The target is a dynein light chain.

Target sequence: MCDRKAVIKNANMSEEMQQDWVECASQALEKYSIEKENAAHIKKEFDNKYKPTWHCIVGRNFGSSVTHETKHFNYFYLGQVAILLFKSG

Starting antibody, heavy chain then light chain, each numbered sequentially from its first residue: VH: QVQLQQSGAELVKPGASVKLSCTPSGFTLKDLFMQWVKQRPEQGLEWIGRILADFNTIKYDPKFQGKATITADTSSNTAYLQLSSLTSEDTAVYYCASRPIFYDENDLDYYWGQGTTVTVSS VL: DIEMTQSPSSLGVSVGEKVTMSCKSSQNLFDSIYGKNALAWYQQKPGQSPKLLIYWASNRASGVPDRFTGTGSGTDFTLTISSVKAEDLAVYYCQQNYSSVLTFGAGTKLELK

The two are predicted to dock like this:
Amino acid sequence: MCDRKAVIKNANMSEEMQQDWVECASQALEKYSIEKENAAHIKKEFDNKYKPTWHCIVGRNFGSSVTHETKHFNYFYLGQVAILLFKSG
Amino acid sequence: QVQLQQSGAELVKPGASVKLSCTPSGFTLKDLFMQWVKQRPEQGLEWIGRILADFNTIKYDPKFQGKATITADTSSNTAYLQLSSLTSEDTAVYYCASRPIFYDENDLDYYWGQGTTVTVSS
Amino acid sequence: DIEMTQSPSSLGVSVGEKVTMSCKSSQNLFDSIYGKNALAWYQQKPGQSPKLLIYWASNRASGVPDRFTGTGSGTDFTLTISSVKAEDLAVYYCQQNYSSVLTFGAGTKLELK
């Protein structure tokens, strides 16, 4: 049985922003087939709504070390694809 | 080979509800973007809405809000379209259509079910 | 909603003819992230489910013959069939996916003379 769900691994983000993120990620997956384009969409929407500067990484196998603003970090999985979103600046 | 198997034809009375099903083979529903489309006799295609089952996020065309309810049951690998308060305007063929969420940009196809005919008759 | 206007509503053709049909949108469909226009073309033969022909305005879907060509940008799009075959008799629909609420055009019906 392959039970793939969006799993939030480490969230430091208001519930309102988390809802926006899930909705934004859904819209990106609806439209774009490539991780880079998904990441660009999510970053662009968050910069517009919550002011710059947001960073988004979408991928399967990456390491990261980031410094982020308090309450402006989220990280979850969709299947084996990780989505990282944070604000720094 | 990916196929979308839709439930059989429905003959129903005005005011009733009906629940149509769509079951992919060859893919897990959670890996699919799934949409529903209505086509009245001798008419064009109307987009009803879509679901991403893994996120459980659903989007409707505003004119179908209150009429249509899209759901998914990942344990049975089946998506559903429920139509409520049926009228003659709901007589149509209903299609499910899907693609993988992640696909090769040089090899895209969209898979369509065979359609389910709903006839609303007094 | 983004309105999609197709013309003509129907078109009579002979086998071997070149056919052109138009799709116009009420809004610009250019997606700056992908660098392409968010427009698709579908074919629906009598008694059959729709089939994707073209996506992102000009990309052929898997298995679609070379005689089908999508062109255009912004608000004006064209589907061309370079040499019509009998099996091309169908209704052709354009669809935008620029917006999160997708919309179809009313269709162009292709008939043999």

Every structure here is computed, and every change in binding reflects how a structure prediction model rates that variant's interface, not a laboratory measurement.

In which direction would glutamate in place of heavy-chain Lys30 shift affinity for the target? Lys30 sits in CDR-H1, where its side chain rests against the target's Arg4. Neither direction: predicted affinity is essentially unchanged, so the starting antibody remains the parent, the design that later changes build on. Glu30 makes no lasting contact with the target in the model. Opposite charges could in principle attract here, but no pairing with Arg4 appears, and the lysine it replaces was probably contributing little.

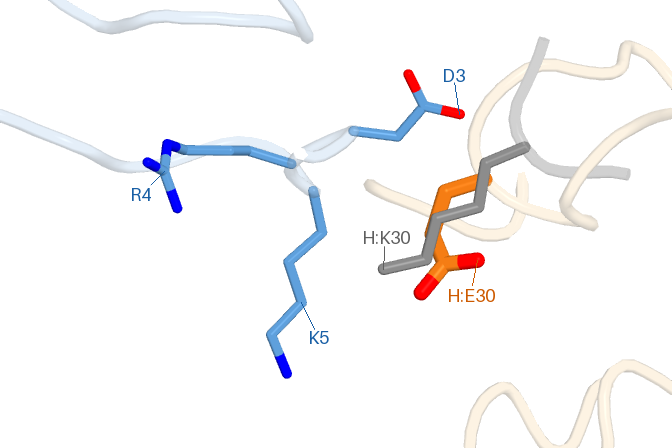
Glutamate in place of heavy-chain Lys30, with the old side chain in gray, the new one in orange and the target's Asp3, Arg4 and Lys5 in blue. Here and below, any dashes link polar atoms that lie close in one sampled model; the discussion ignores those that don't recur across predictions.

True or false: relative to the parent, asparagine in place of heavy-chain Tyr103 would favor binding. Tyr103 belongs to CDR-H3 and lies against the target's Ser33. False; binding is predicted to be unaffected, and the parent stays as it is. Asn103 only grazes Ser33, and heavy-chain Phe55 and Phe102 lose some of their packing. Meanwhile heavy-chain Asn106 picks up a hydrogen bond to Ser33 and packs against the target's Ile34. These gains and losses may roughly cancel.

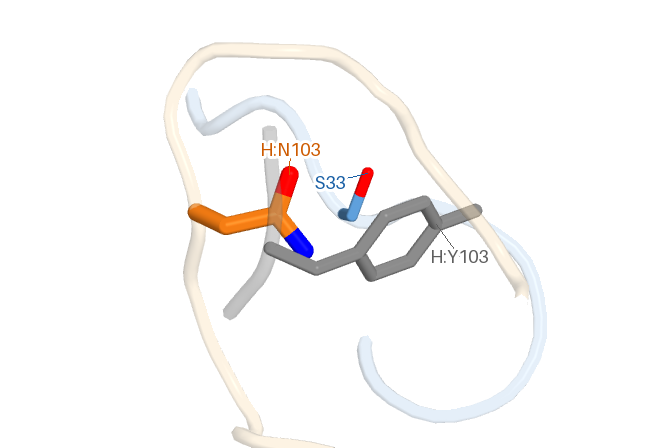
Asparagine in place of heavy-chain Tyr103, beside the target's Ser33.

Is glycine in place of light-chain Ala38 favourable or unfavourable for binding? Ala38, in CDR-L1, comes only marginally near the target's Lys31. Neither; the change looks neutral in the prediction, and the parent is kept. Gly38 has no stable contact with the target. Alanine's side chain is a single methyl group, so there was probably little binding to lose.

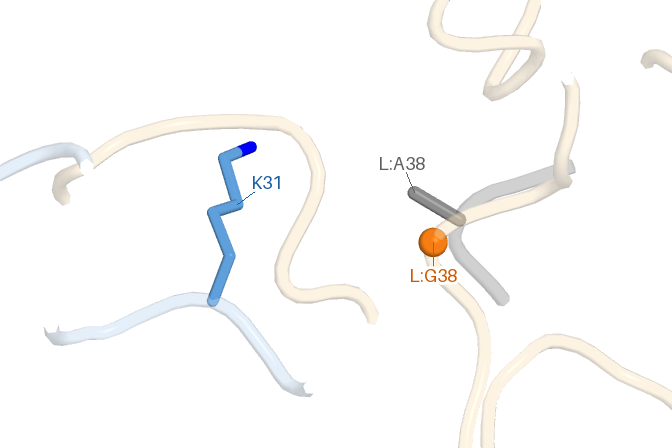
Glycine in place of light-chain Ala38, near the target's Lys31.

What does phenylalanine in place of light-chain Tyr98 do to binding? Tyr98 is in CDR-L3, and its backbone, not its ring, hydrogen-bonds to the target's Lys31. The change is expected to leave binding as it was, and the parent carries on. Phe98 keeps the same backbone hydrogen bond. The swap removes only the ring's hydroxyl, which seems to do no important work here.

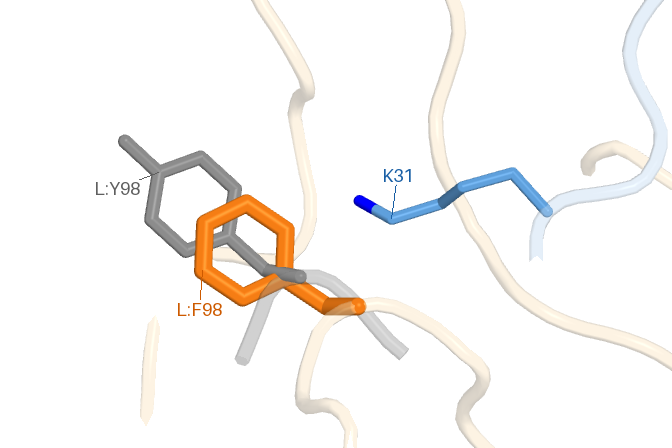
Phenylalanine in place of light-chain Tyr98, with the target's Lys31.

Which way does glycine in place of heavy-chain Asp54 move affinity? Asp54 is in CDR-H2, against the target's Leu78. Upward: the model expects tighter binding, and this design becomes the new parent. Gly54 makes only light contact with Phe76 and Leu78. Elsewhere, heavy-chain Lys59 now forms a salt bridge with the target's Glu23, though Phe55 no longer packs on Ser26. A charged side chain is a poor match for oily Leu78, so removing it probably helps.

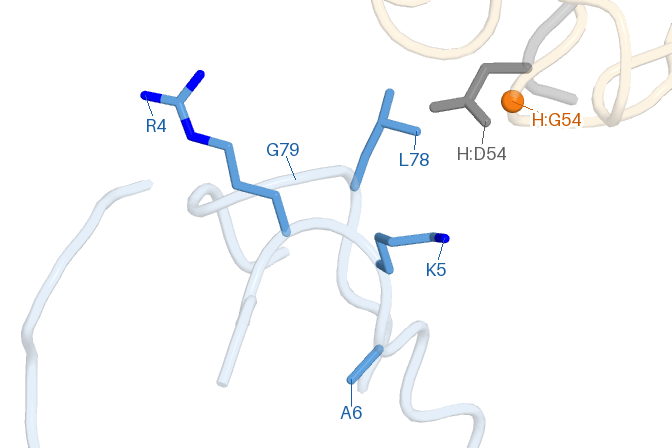
Glycine in place of heavy-chain Asp54, with the target's Arg4, Lys5, Ala6, Leu78 and Gly79.

True or false: tyrosine in place of heavy-chain Gly54 would favor binding over the new parent. The glycine has only slight contact with the target's Phe76 and Leu78. False; it is predicted to disfavor binding, so Gly54 stays. Tyr54 itself gains plenty, packing on Ala6, Phe76 and Leu78 and hydrogen-bonding to the backbone of Tyr77. But heavy-chain Arg50 stops packing on Glu30, and Phe55 loses Leu29. The bulky ring may be disturbing neighbors that matter more than its own contacts.

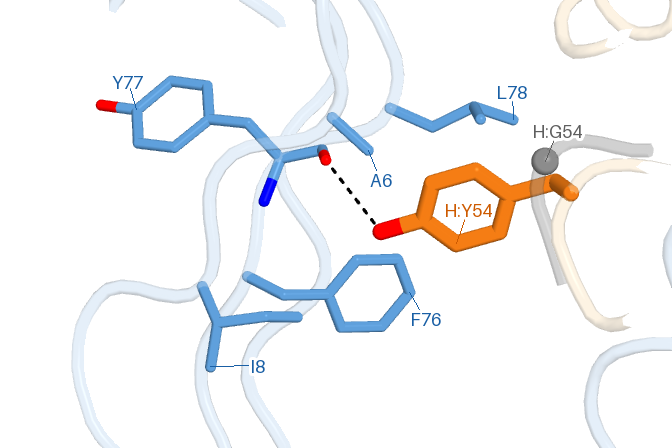
Tyrosine in place of heavy-chain Gly54, with the target's Ala6, Ile8, Phe76, Tyr77 and Leu78.

Is methionine in place of light-chain Ser100 favourable or unfavourable? Ser100, in CDR-L3, hydrogen-bonds to the target's Glu30. Unfavourable, by the model's reckoning, and the parent keeps its serine. Met100 only brushes Gln27 and Glu30, although heavy-chain Phe102 gains packing on Val58. Methionine's oily side chain can't replace the hydrogen bond to a charged glutamate, which probably explains the loss.

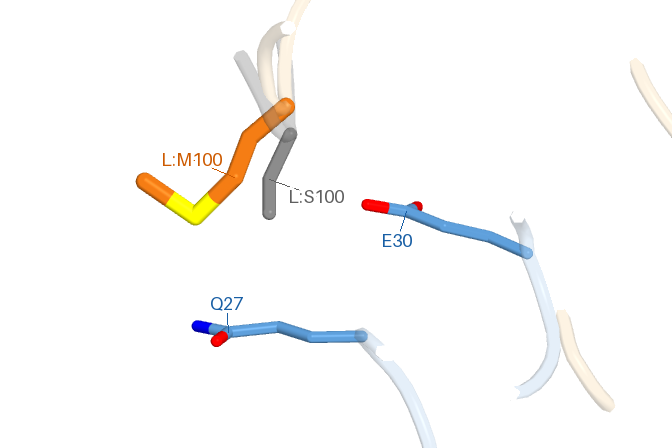
Methionine in place of light-chain Ser100, with the target's Gln27 and Glu30.

What does leucine in place of heavy-chain Phe55 do to binding? Phe55, in CDR-H2, packs on the target's Trp21, Ala25, Leu29 and Phe76. The change is predicted to enhance binding, and the leucine design becomes the parent. Leu55 keeps Trp21, Ala25 and Phe76, and adds Ser26. It gives up Leu29, but heavy-chain Leu52 now packs there, and Phe102 reaches Val58. Leucine is still oily but smaller than phenylalanine, which may let its neighbors settle better.

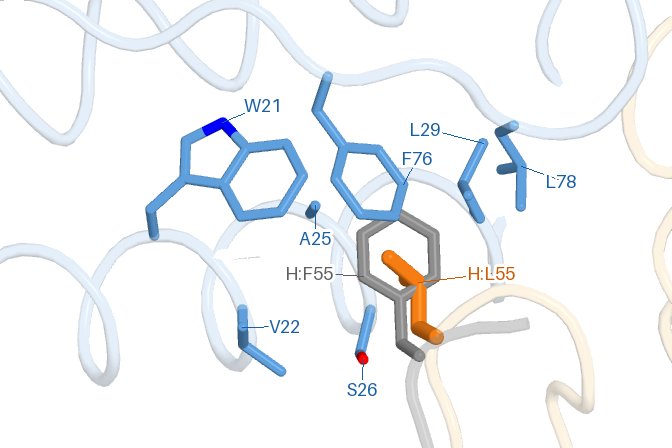
Leucine in place of heavy-chain Phe55, with the target's Trp21, Val22, Ala25, Ser26, Leu29, Phe76 and Leu78.

In which direction does isoleucine in place of heavy-chain Phe102 shift affinity? This CDR-H3 phenylalanine packs on five target residues: Leu29, Glu35, Val58, Leu78 and Val81. Downward, and by a large margin in the prediction; the parent holds. Ile102 retains only Glu35 and Val81. Isoleucine is oily too, so the likely shortfall is size: it is too small to cover the same surface.

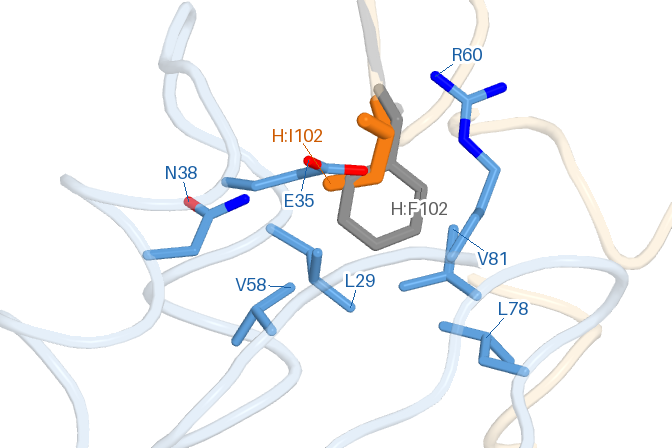
Isoleucine in place of heavy-chain Phe102, with the target's Leu29, Glu35, Asn38, Val58, Arg60, Leu78 and Val81.

True or false: asparagine in place of the same Phe102 would favor binding. The parent is unchanged, so the same five contacts are at stake. False; it is expected to disfavor binding strongly, and Phe102 remains. Asn102 packs only on Val81. Heavy-chain Arg99 gains packing on Glu30, but Arg50 loses its packing there and Leu52 loses Leu29. Asparagine is both smaller and polar, a poor stand-in on a mostly oily surface.

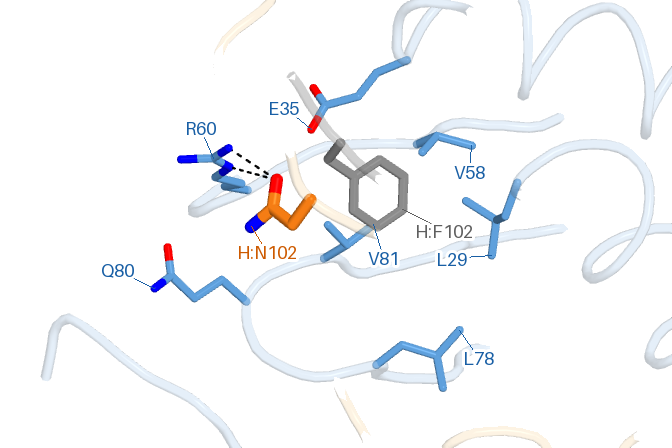
Asparagine in place of heavy-chain Phe102, with the target's Leu29, Glu35, Val58, Arg60, Leu78, Gln80 and Val81.

Is aspartate in place of light-chain Tyr55 favourable or unfavourable? Tyr55 is a framework residue, yet it packs on the target's Tyr32. Very unfavourable, according to the model, so the parent stands. Asp55 has no steady hold on the target, and the whole pose shifts. Light-chain Asp31 and Ile33 pick up Tyr32, while heavy-chain Arg99 loses its packing there and its hydrogen bond to the backbone of Lys31. A small charged group can't replace the ring-on-ring packing, which may have helped to anchor the pose.

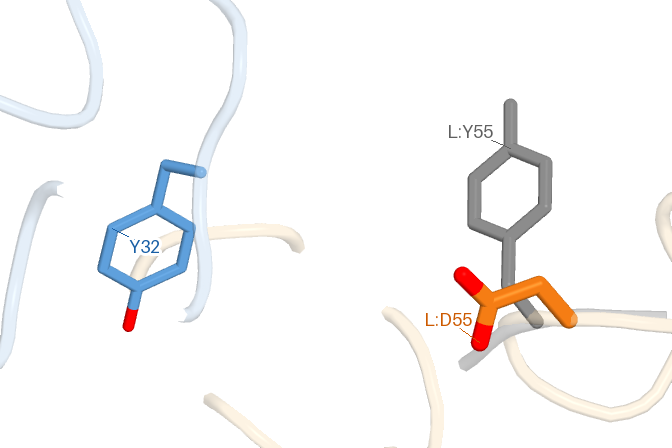
Aspartate in place of light-chain Tyr55, with the target's Tyr32.

What does glutamate in place of heavy-chain Phe33 do to binding? Phe33, in CDR-H1, packs on the target's Glu30. The change is predicted to impair binding severely, and the parent keeps Phe33. The model can't settle on a trustworthy arrangement for this design, so its new contacts can't be read. A likely reason is repulsion, since the change places a negative charge where the parent meets the negatively charged Glu30.

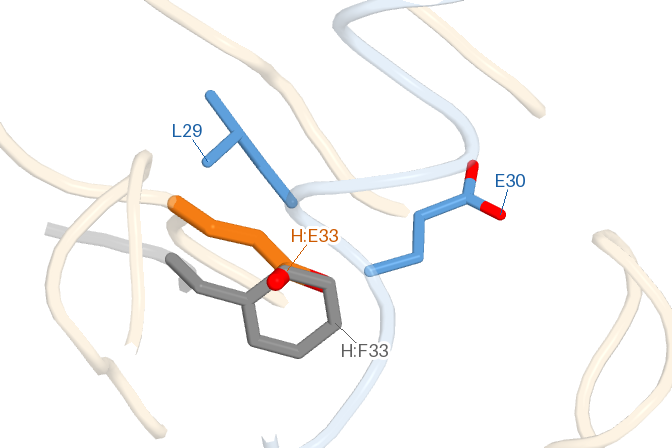
Glutamate in place of heavy-chain Phe33, laid onto the parent's pose, with the target's Leu29 and Glu30.

Which way does leucine in place of heavy-chain Ile101 move affinity? Ile101, in CDR-H3, packs on the target's Leu29 and Leu78. Upward, the model predicts, and this design becomes the parent. The contacts don't explain why: Leu101 keeps Leu29 but loses Leu78, and packing also disappears at heavy-chain Leu52 and Phe102 and light-chain Ile33. Leucine and isoleucine are equally oily and differ only in branching, so a subtle difference in shape is the most that can be suggested.

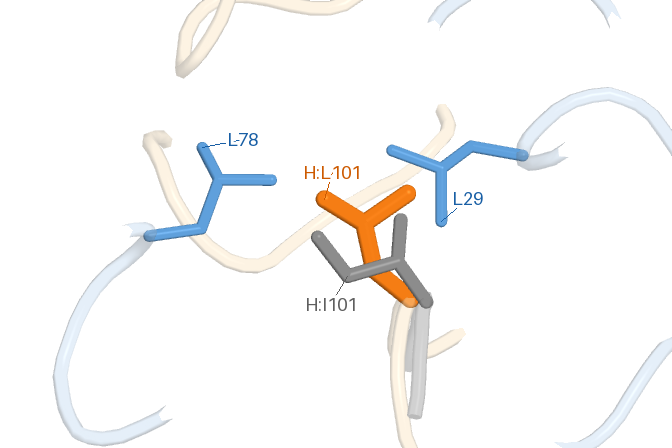
Leucine in place of heavy-chain Ile101, with the target's Leu29 and Leu78.

True or false: asparagine in place of heavy-chain Arg99 would favor binding. In CDR-H3, the Arg99 side chain hydrogen-bonds to the backbone of the target's Leu29, Glu30 and Lys31, and packs on Tyr32. False; binding is predicted to suffer badly, and the parent keeps its arginine. Asn99 barely reaches Tyr32. Heavy-chain Tyr103 gains a hydrogen bond to Tyr32's backbone, and Leu52 regains Leu29, but neither makes up the loss. Asparagine is polar but probably too short to do arginine's job.

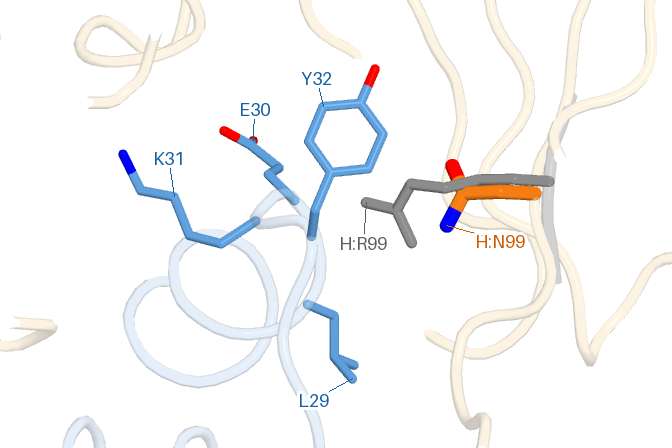
Asparagine in place of heavy-chain Arg99, with the target's Leu29, Glu30, Lys31 and Tyr32.

Is glutamine in place of heavy-chain Glu105 favourable or unfavourable? Glu105, also in CDR-H3, packs on the target's Ile34. Highly unfavourable in the prediction, so the parent is retained. Yet Gln105 packs on Ile34 just as before, and the listed contacts don't account for the drop. The two side chains are nearly the same size, so the lost negative charge is the natural suspect, though no charged partner shows up.

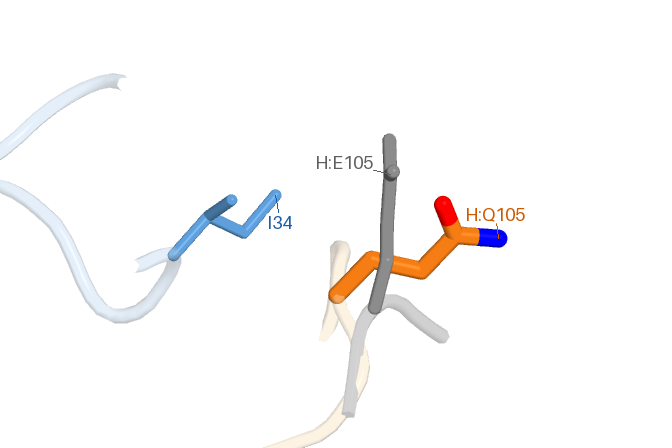
Glutamine in place of heavy-chain Glu105, with the target's Ile34.

The best design overall carries three heavy-chain changes: glycine at 54, leucine at 55 and leucine at 101. It is predicted to bind far better than the starting antibody, with moderate confidence in the modelled interface.

Final design, heavy chain then light chain: VH: QVQLQQSGAELVKPGASVKLSCTPSGFTLKDLFMQWVKQRPEQGLEWIGRILAGLNTIKYDPKFQGKATITADTSSNTAYLQLSSLTSEDTAVYYCASRPLFYDENDLDYYWGQGTTVTVSS VL: DIEMTQSPSSLGVSVGEKVTMSCKSSQNLFDSIYGKNALAWYQQKPGQSPKLLIYWASNRASGVPDRFTGTGSGTDFTLTISSVKAEDLAVYYCQQNYSSVLTFGAGTKLELK

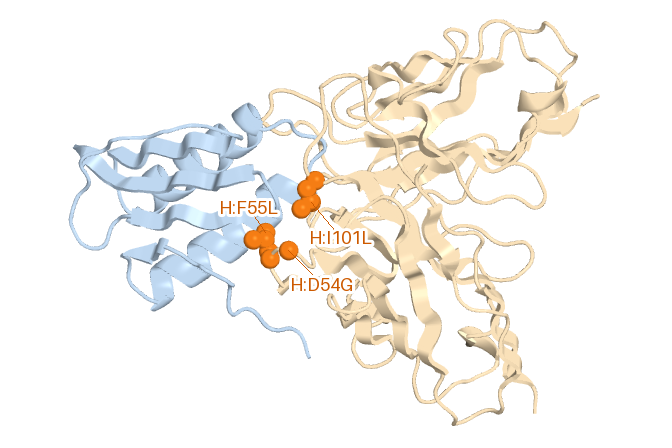
The whole final complex, with the target in pale blue, the binder in pale orange and the side chains that differ from the start shown as orange spheres.

What does this target want from a binder? The predictions favor an oily core from the heavy chain, set against the target's Trp21, Ala25, Leu29, Phe76, Leu78 and Val81. Position 102 needs a large aromatic side chain, since both isoleucine and asparagine fall far short. Positions 55 and 101 do best with leucine among the residues tried. Position 54 favors glycine: aspartate is predicted to be weaker, and tyrosine also loses ground despite its extra contacts.

Around that core, the target's stretch from Leu29 to Tyr32 calls for more specific partners. Heavy-chain position 99 wants arginine, long enough to hydrogen-bond to the target's backbone. Heavy-chain position 33 suits phenylalanine, and a negative charge there, facing Glu30, is best avoided. On the light chain, position 55 favors tyrosine against Tyr32, and position 100 favors serine over methionine beside Glu30. Glutamate at heavy-chain position 105 also looks worth keeping, though the reason is unclear.

Other positions look more forgiving. The single swaps tried at heavy-chain 30 and 103 and light-chain 38 and 98 made little predicted difference, which leaves room for change there but doesn't show that any residue would do.